Researcher: The target is the ribosomal protein S18 acetylase RimI-like enzyme from Paraburkholderia.

Target sequence: MADLESDAFVNRMLFTKTWELDLNAARRASRVSLAARLNSNGYPLPMNATANATANTPLLTIRTLNENDIGAFRALRVHAAADTPFAIVSTPEEEARSTAEDIIARVRETDQQAMFGAFNGETLIGIAGWRREQRVKWAHKSLIWGVFVDPAYRRAGIARRLIETAIERAKESGVEQVQLSVCTQNSRAQTLYLSLGFVIYGREMRALKIGDEYFDEDLMVLMLD

Starting nanobody, numbered sequentially: EVQLVESGGGLVQPGGSLRLSCAASGFSFSSRFMYWVRQAPGKGLEWVATINSNSKYIYYVDSVKGRFTISRDNAKKSLYLQMNSLRAEDTAVYYCARTKAYVYNADGSVVKVYYRGQGTLVTVSS

The two are predicted to dock like this:
């Protein structure tokens, strides 16, 4: 299982994965740099084939959201609340009535927060939020929130890449840990977070009530170096 | 709008020193990784050094370790590269850089896209 993802340029450090595509990653890890230029999973690709029509066409771009993304963000949040009610605390109605000002406050990149979007071309298909704790005694901590990928694009590794980007953002900021919560019934998300090094440190009983049904959440943390 | 302006390049003899500066504006400088990257004549872009917001994570390409020192001043929104014991192979245009996006291509390659400035030329020659 571990060896299926153990290609030489994909290691445990998220920013080493991303910056290994810089030119000096090839020089620094000359034994490993050839794998980094082939693909992110270490599979070889013919260089002549990559010169053909679709070889270098972007499949996915991950970047921070800004004010030009407000409409797409709202739509995706409404979709998330309707699609997986136990995975998001807000209702579709609450998300639909969010103002542009409310959304900008939640997604605008600052020292304390960022919202990452995964894009297929110009279409927003996934999100993950990161925010730093603001109180002085908590300022070494941060959390990931609002993770959602459009069901039509699930199982393509998009959620993993969004979370990896959020973890890199945490390292950029200098925080010492990243926390999140996840419904105990959401086994796919839990498997993903465990594979990224998160560990469960607690459980919030009856974290959500939807109608007459209660949902527990696991509290997870990733300690950074 | 993200802006990065490099300065401090020049002509220097082998064994000499230079200090590069980068003035940043239009983004939250104090909370981001910052990078120095360089491009030698006729070659591709080479990463040189990395520093996080509080200078806890600092990394260098092997060829410059012990000779170059990356630093930052968050109050001045400035990034620096102190270059000592310069060699001919350090001749390049040097860029201050910040991550813009991650692009996953159809051929399986992954590209880190940077914001960078116009660069400052460093020439190491006798």
């Amino acid at each position: 299982m571990a060896d299926l993802e153990s290609d030489a340029f994909v290691n445990r450090m998220l920013f080493t994965k991303t910056w290994e595509l810089d030119l000096n990653a090839a020089r620094r890890a000359s034994r490993v740099s050839l794998a980094a230029r082939l693909n992110s999973n270490g599979y070889p690709l013919p260089m002549n084939a990559t010169a053909n029509a679709t070889a270098n066409t972007p499949l996915l771009t991950i970047r921070t959201l800004n004010e030009n993304d407000i409409g797409a963000f709202r739509a995706l949040r409404v979709h998330a609340a309707a699609d997986t009610p136990f995975a998001i605390v807000s209702t579709p109605e609450e998300e639909a009535r969010s103002t542009a000002e409310d959304i900008i406050a939640r997604v605008r990149e600052t020292d304390q927060q960022a919202m990452f979007g995964a894009f297929n071309g110009e279409t927003l298909i996934g999100i993950a939020g990161w925010r730093r704790e603001q109180r002085v005694k908590w300022a070494h901590k941060s959390l990931i929130w609002g993770v959602f990928v459009d069901p039509a694009y699930r199982r393509a590794g998009i959620a993993r890449r969004l979370i990896e980007t959020a973890i890199e953002r945490a390292k950029e900021s200098g925080v010492e840990q990243v926390q999140l919560s996840v419904c105990t019934q959401n086994s796919r998300a839990q498997t993903l977070y465990l594979s990224l090094g998160f560990v469960i440190y607690g459980r919030e009983m009856r974290a959500l009530k939807i109608g007459d049904e209660y949902f527990d959440e696991d509290l997870m943390v990733l300690m950074l170096d | 709008e993200v802006q990065l302006v490099e300065s401090g390049g020049g002509l220097v003899q082998p064994g000499g020193s230079l200090r590069l500066s980068c003035a940043a504006s239009g983004f939250s400088f104090s909370s981001r990784f910052m990078y120095w990257v360089r491009q030698a004549p006729g070659k591709g872009l080479e990463w040189v050094a990395t520093i996080n917001s509080n200078s806890k994570y600092i990394y260098y390409v092997d060829s410059v370790k012990g000779r170059f020192t990356i630093s930052r001043d968050n109050a001045k929104k400035s990034l620096y590269l102190q270059m000592n014991s310069l060699r001919a192979e350090d001749t390049a245009v040097y860029y201050c850089a910040r991550t813009k996006a991650y692009v996953y291509n159809a051929d399986g390659s992954v590209v880190k896209v940077y914001y960078r400035g116009q660069g400052t030329l460093v020439t190491v020659s006798s």

Modeller: Every structure and binding effect here comes from a model's predictions, not from measurement.

Researcher: How do Ser31Met and Tyr102His in the nanobody fare?

Modeller: The mutant is inferior by the score. Methionine lacks the serine hydroxyl that hydrogen-bonds to target Asp111 and Arg169. Histidine keeps the bonds to target Ile62 and Glu168 but loses tyrosine's contact with Thr165. Either loss could matter.

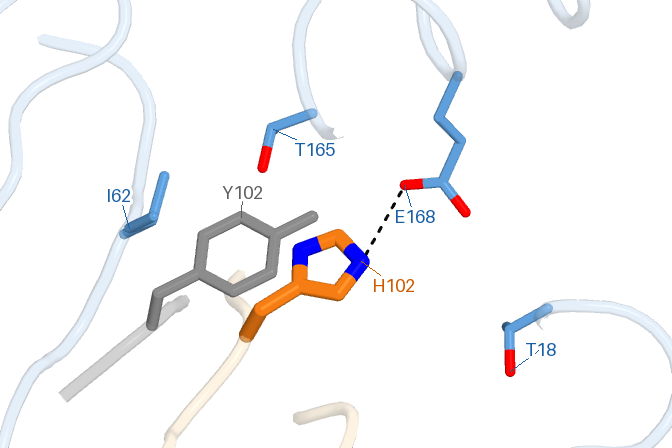
Tyr102His near target Ile62, Thr165 and Glu168, with the old side chain gray, the new one orange and target residues blue. Only one of the repeated predictions is pictured each time, with dashes for its possible hydrogen bonds; some don't hold up in repeat predictions, and the text doesn't count them.

Researcher: What about Ser28Asn with Val110Pro?

Modeller: They are predicted to be neutral, so the starting sequence remains the working design. Binder position 28 loses its hydrogen bond to target Asp111, while position 110 has no lasting contact either way. The binder shifts, trading some CDR3 contacts for others.

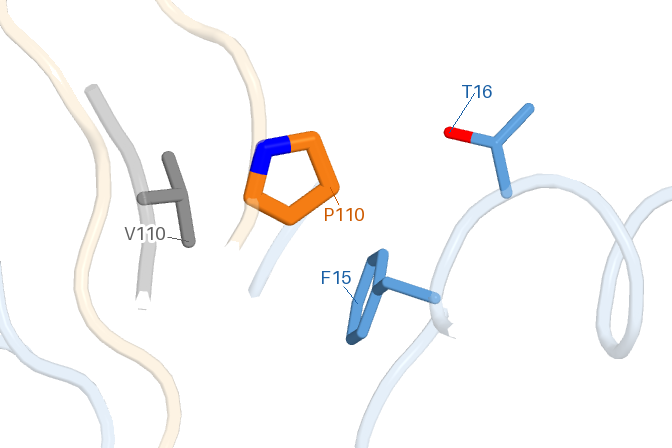
Val110Pro near target Phe15 and Thr16, with the old binder overlaid on the new pose.

Researcher: And Ala101Gly with Tyr104Thr, in CDR3?

Modeller: This pair is predicted to be strongly deleterious, and the binder cannot be placed reliably. Its Ala101 only grazes the target, but Tyr104 lies against target Leu60, Ile62 and Arg161. Threonine probably cannot cover that surface, and glycine may also loosen the loop.

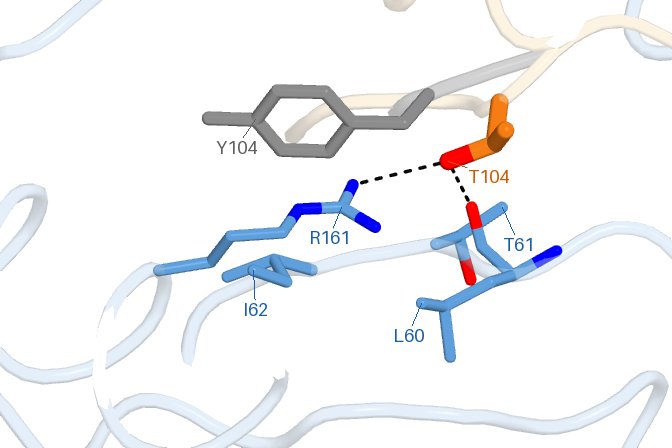
Tyr104Thr beside target Leu60, Ile62 and Arg161.

Researcher: What happens with Ser31Thr and Gly108Thr?

Modeller: The mutant is far inferior by the score, with no dependable binding arrangement. Threonine retains a hydroxyl, but its extra methyl may crowd the site by target Asp111 and Arg169. Binder Gly108 has no persistent contact, though it may allow a backbone turn that threonine resists.

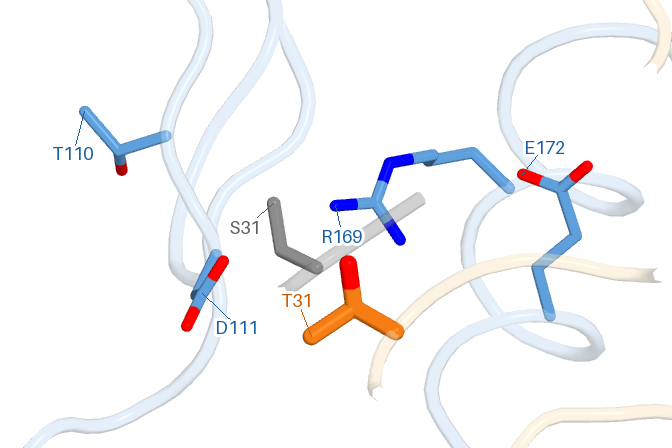
Ser31Thr beside target Asp111, Arg169 and Glu172.

Researcher: How about Ser31Phe with Asp107Gly?

Modeller: These edits are predicted to be deleterious. Phenylalanine still meets target Asp111 but cannot make serine's side-chain hydrogen bonds. Binder position 107 loses both its backbone bond and its packing with target Ala55, perhaps because glycine is more mobile.

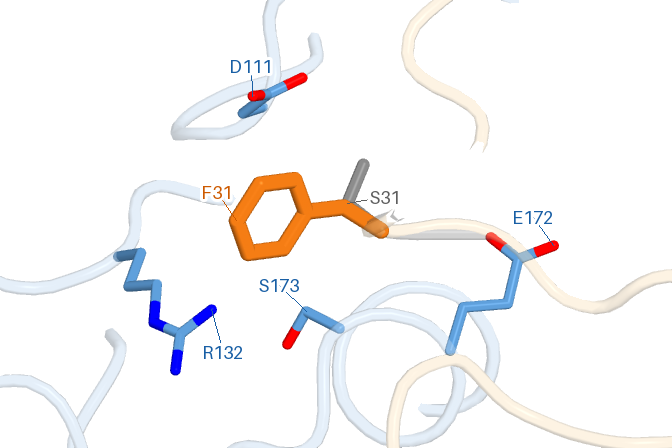
Ser31Phe near target Asp111, Arg132 and Ser173, with the old binder overlaid on the new pose.

Researcher: What do Tyr57Arg and Lys112Ile do?

Modeller: The mutant is superior by the score and becomes the working design. In CDR2, Tyr57 hardly reaches the target, whereas arginine forms a salt bridge with target Asp225 and rests against Lys171, despite their shared positive charge. In CDR3, isoleucine exchanges lysine's salt bridge to target Glu168 for hydrophobic contact with Met13. Either edit could supply the gain.

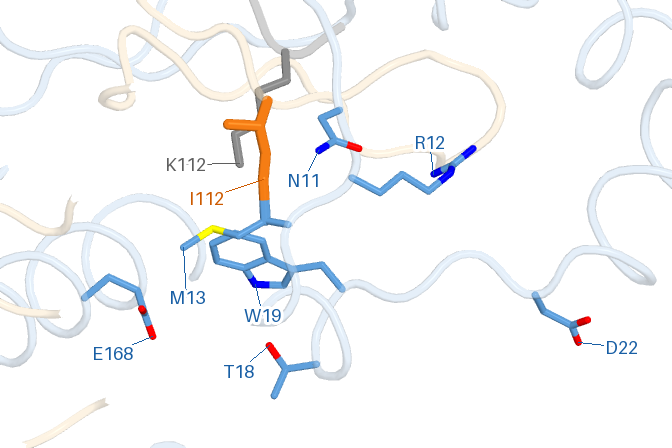
Lys112Ile among target Met13, Trp19 and Glu168.

Researcher: And Val110Pro with Val113Phe?

Modeller: By the score, that is inferior to the working design. Binder Val110 now contacts target Trp19, and proline gives that up, merely brushing Leu14. Phenylalanine finds target Pro44 and Leu45, where valine has no regular partner, but the binder sits differently, apparently less favorably.

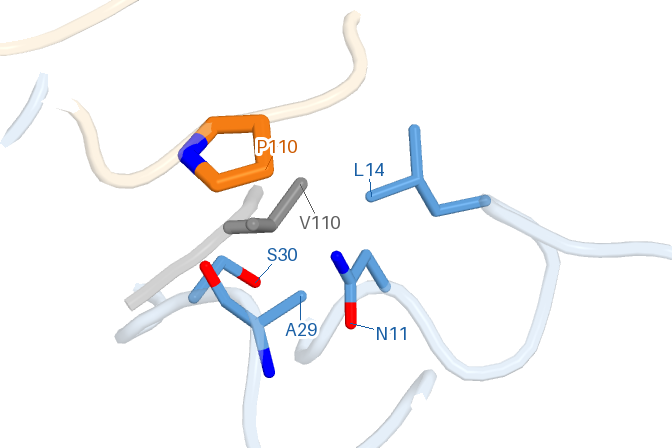
Val110Pro near target Asn11 and Leu14, with the old binder overlaid on the new pose.

Researcher: What about Arg57Phe with Asn105Met?

Modeller: The combination is predicted to be deleterious. Phenylalanine touches target Lys171 and Asp225 but cannot form the salt bridge. Methionine extends asparagine's contact with target Asn56 to Thr57 and Pro58, yet binder Tyr59 and Tyr102 part from target Phe15 and Thr165, respectively. The losses may outweigh the added packing.

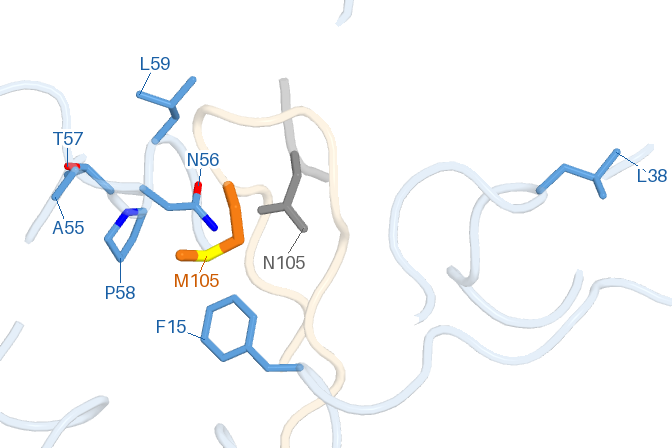
Asn105Met beside target Asn56, Thr57 and Pro58.

Researcher: How do Ser28Asn and Phe33Trp fare?

Modeller: They are predicted to be highly deleterious, leaving the binder's placement uncertain. In the working design, Ser28 bonds to target Asp111, and Phe33 nestles against target Phe15, Lys171 and Glu172. Ser28Asn is tolerated in the earlier pairing, so tryptophan's bulk is the likelier cause, though it is not isolated.

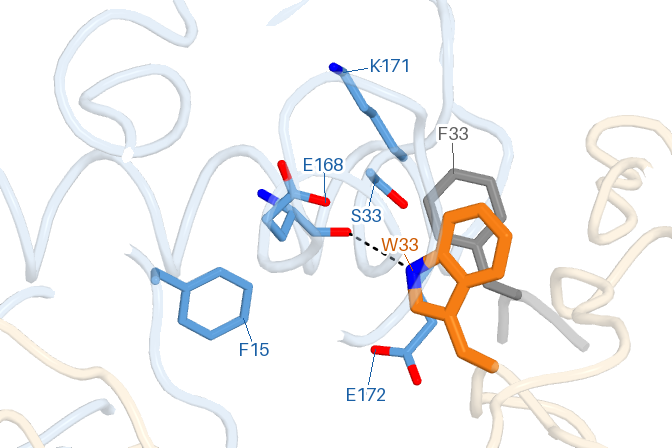
Phe33Trp among target Phe15, Lys171 and Glu172.

Researcher: And Ala106Val with Val111Thr?

Modeller: This mutant is predicted to be beneficial, and both edits join the working design. Valine keeps alanine's backbone bond to target Thr57 and its contact with Leu59, and adds packing against Thr57. Binder position 111 has no stable contact before or after. Closer CDR3 packing may explain the gain, since the loop also picks up contacts with target Leu38, Ala55 and Thr61.

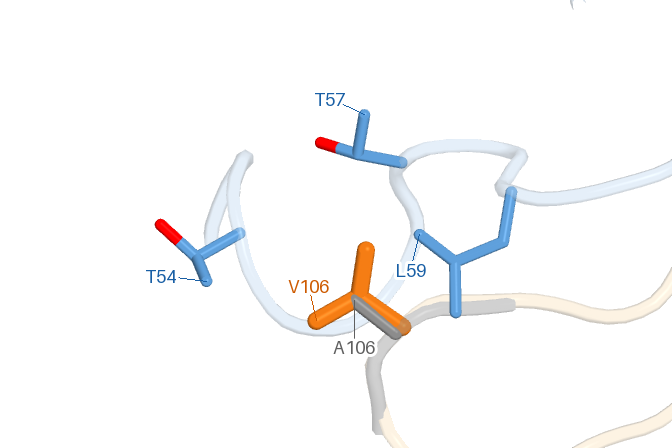
Ala106Val near target Thr57 and Leu59, with the old binder overlaid on the new pose.

Researcher: What happens with Ser53Gly and Thr99Val?

Modeller: The result is superior by the score, so both are carried forward. Glycine loses serine's side-chain bonds to the backbone of target Glu172 and Ser173 but keeps the main-chain bond to Glu172. Binder Thr99 only skims that glutamate, and valine makes no lasting contact. These local changes do not explain the gain. Possibly the shifted pose helps, as binder Ser31 gains a backbone bond and packing with target Ser173.

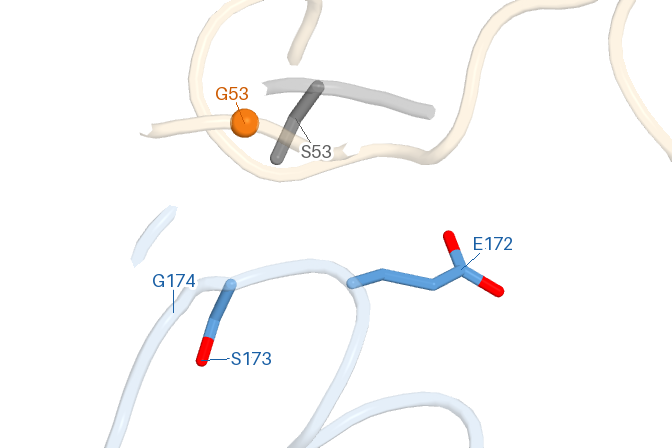
Ser53Gly beside target Glu172, Ser173 and Gly174.

Researcher: How about Arg32Asn with Gly53Lys?

Modeller: That mutant is far inferior by the score, and no trustworthy complex emerges. Binder Arg32 forms salt bridges with target Glu109 and Glu172, which short, uncharged asparagine cannot replace. Lysine may also be too large where glycine approaches the backbone of target Glu172.

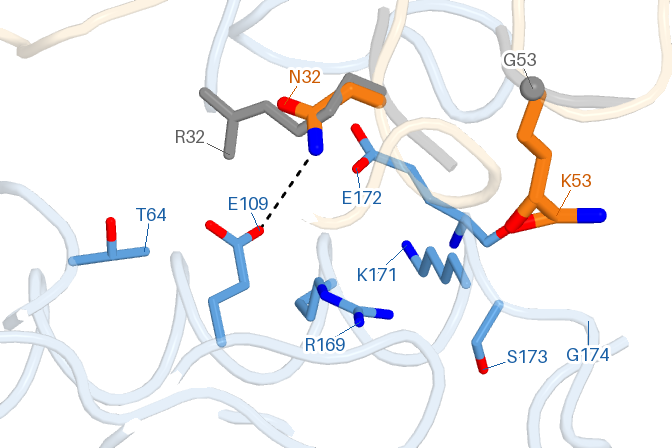
Arg32Asn and Gly53Lys near target Glu109, Arg169 and Glu172.

Researcher: What do Ser30Gln and Phe33Leu do?

Modeller: Together they are predicted to be deleterious. Glutamine makes fuller contact with target Asp111 than serine does. However, binder Phe33 now spans target Glu168, Lys171 and Glu172, and leucine retains only Glu172. A flat ring probably covers the carbon stretches of those charged side chains better.

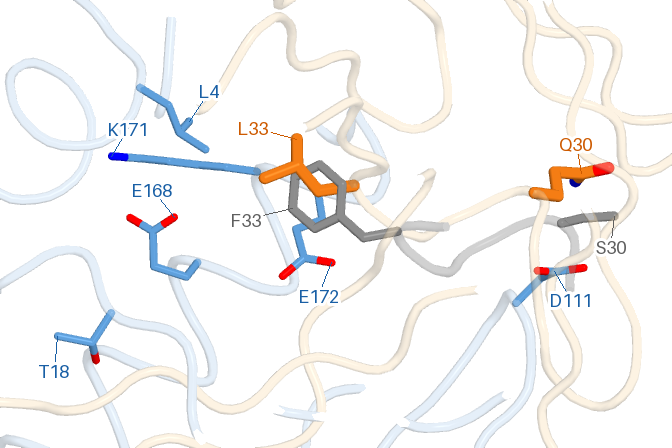
Phe33Leu and Ser30Gln near target Asp111, Glu168, Lys171 and Glu172.

Researcher: And Ser31Tyr with Tyr114Phe?

Modeller: The mutant is inferior by the score. Tyrosine at binder position 31 reaches target Arg132 but forfeits serine's side-chain bonds to Asp111 and Arg169, along with backbone bonds to Asp111 and Ser173. Without its hydroxyl, binder residue 114 no longer contacts target Val10. Both changes may contribute.

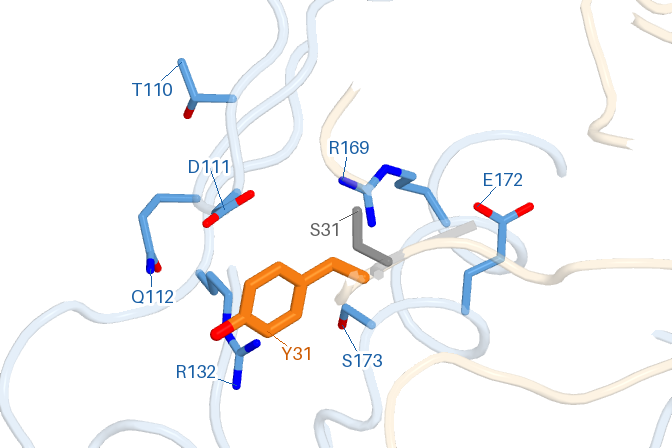
Ser31Tyr among target Asp111, Arg132, Arg169 and Ser173.

Researcher: Which design is best overall?

Modeller: The working design carrying Ser53Gly, Tyr57Arg, Thr99Val, Ala106Val, Val111Thr and Lys112Ile. It is far superior to the start by the score, and its interface is predicted with confidence.

Final sequence: EVQLVESGGGLVQPGGSLRLSCAASGFSFSSRFMYWVRQAPGKGLEWVATINGNSKRIYYVDSVKGRFTISRDNAKKSLYLQMNSLRAEDTAVYYCARVKAYVYNVDGSVTIVYYRGQGTLVTVSS

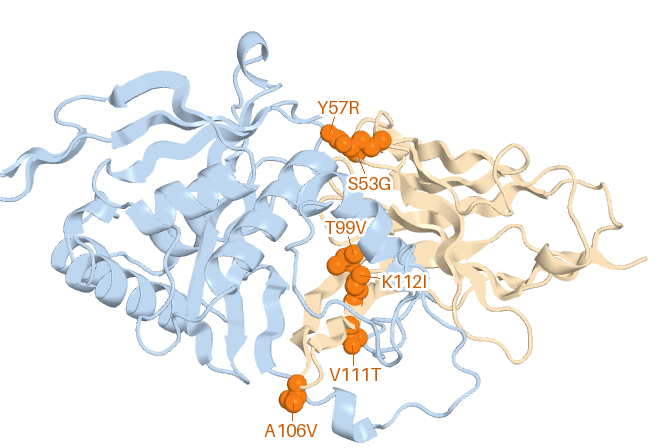
The final complex, with the target pale blue, the binder pale orange and side chains differing from the start as orange spheres.

Researcher: What does this target want from a binder?

Modeller: In CDR1, the predictions favor small, hydrogen-bonding Ser31 by target Asp111 and Arg169, positive Arg32 between target Glu109 and Glu172, and the Phe33 ring against the helix bearing target Lys171. In CDR2 they favor tiny Gly53 and long, charged Arg57, although its salt bridge to target Asp225 is absent from the final model.

In CDR3, they favor backbone pairing from Tyr102, Tyr104 and Val106 along the target stretch from Thr57 to Ile62, with aromatic rings against target Leu60, Arg161 and Thr165 and a compact hydrophobic side chain at binder position 106. Binder position 112 need not be charged.

The predictions disfavor mutants that enlarge binder Ser31, remove the charge of Arg32, resize Phe33 or shrink Tyr102 or Tyr104, even when new contacts appear. Because the edits come in pairs, each single-position preference remains an inference.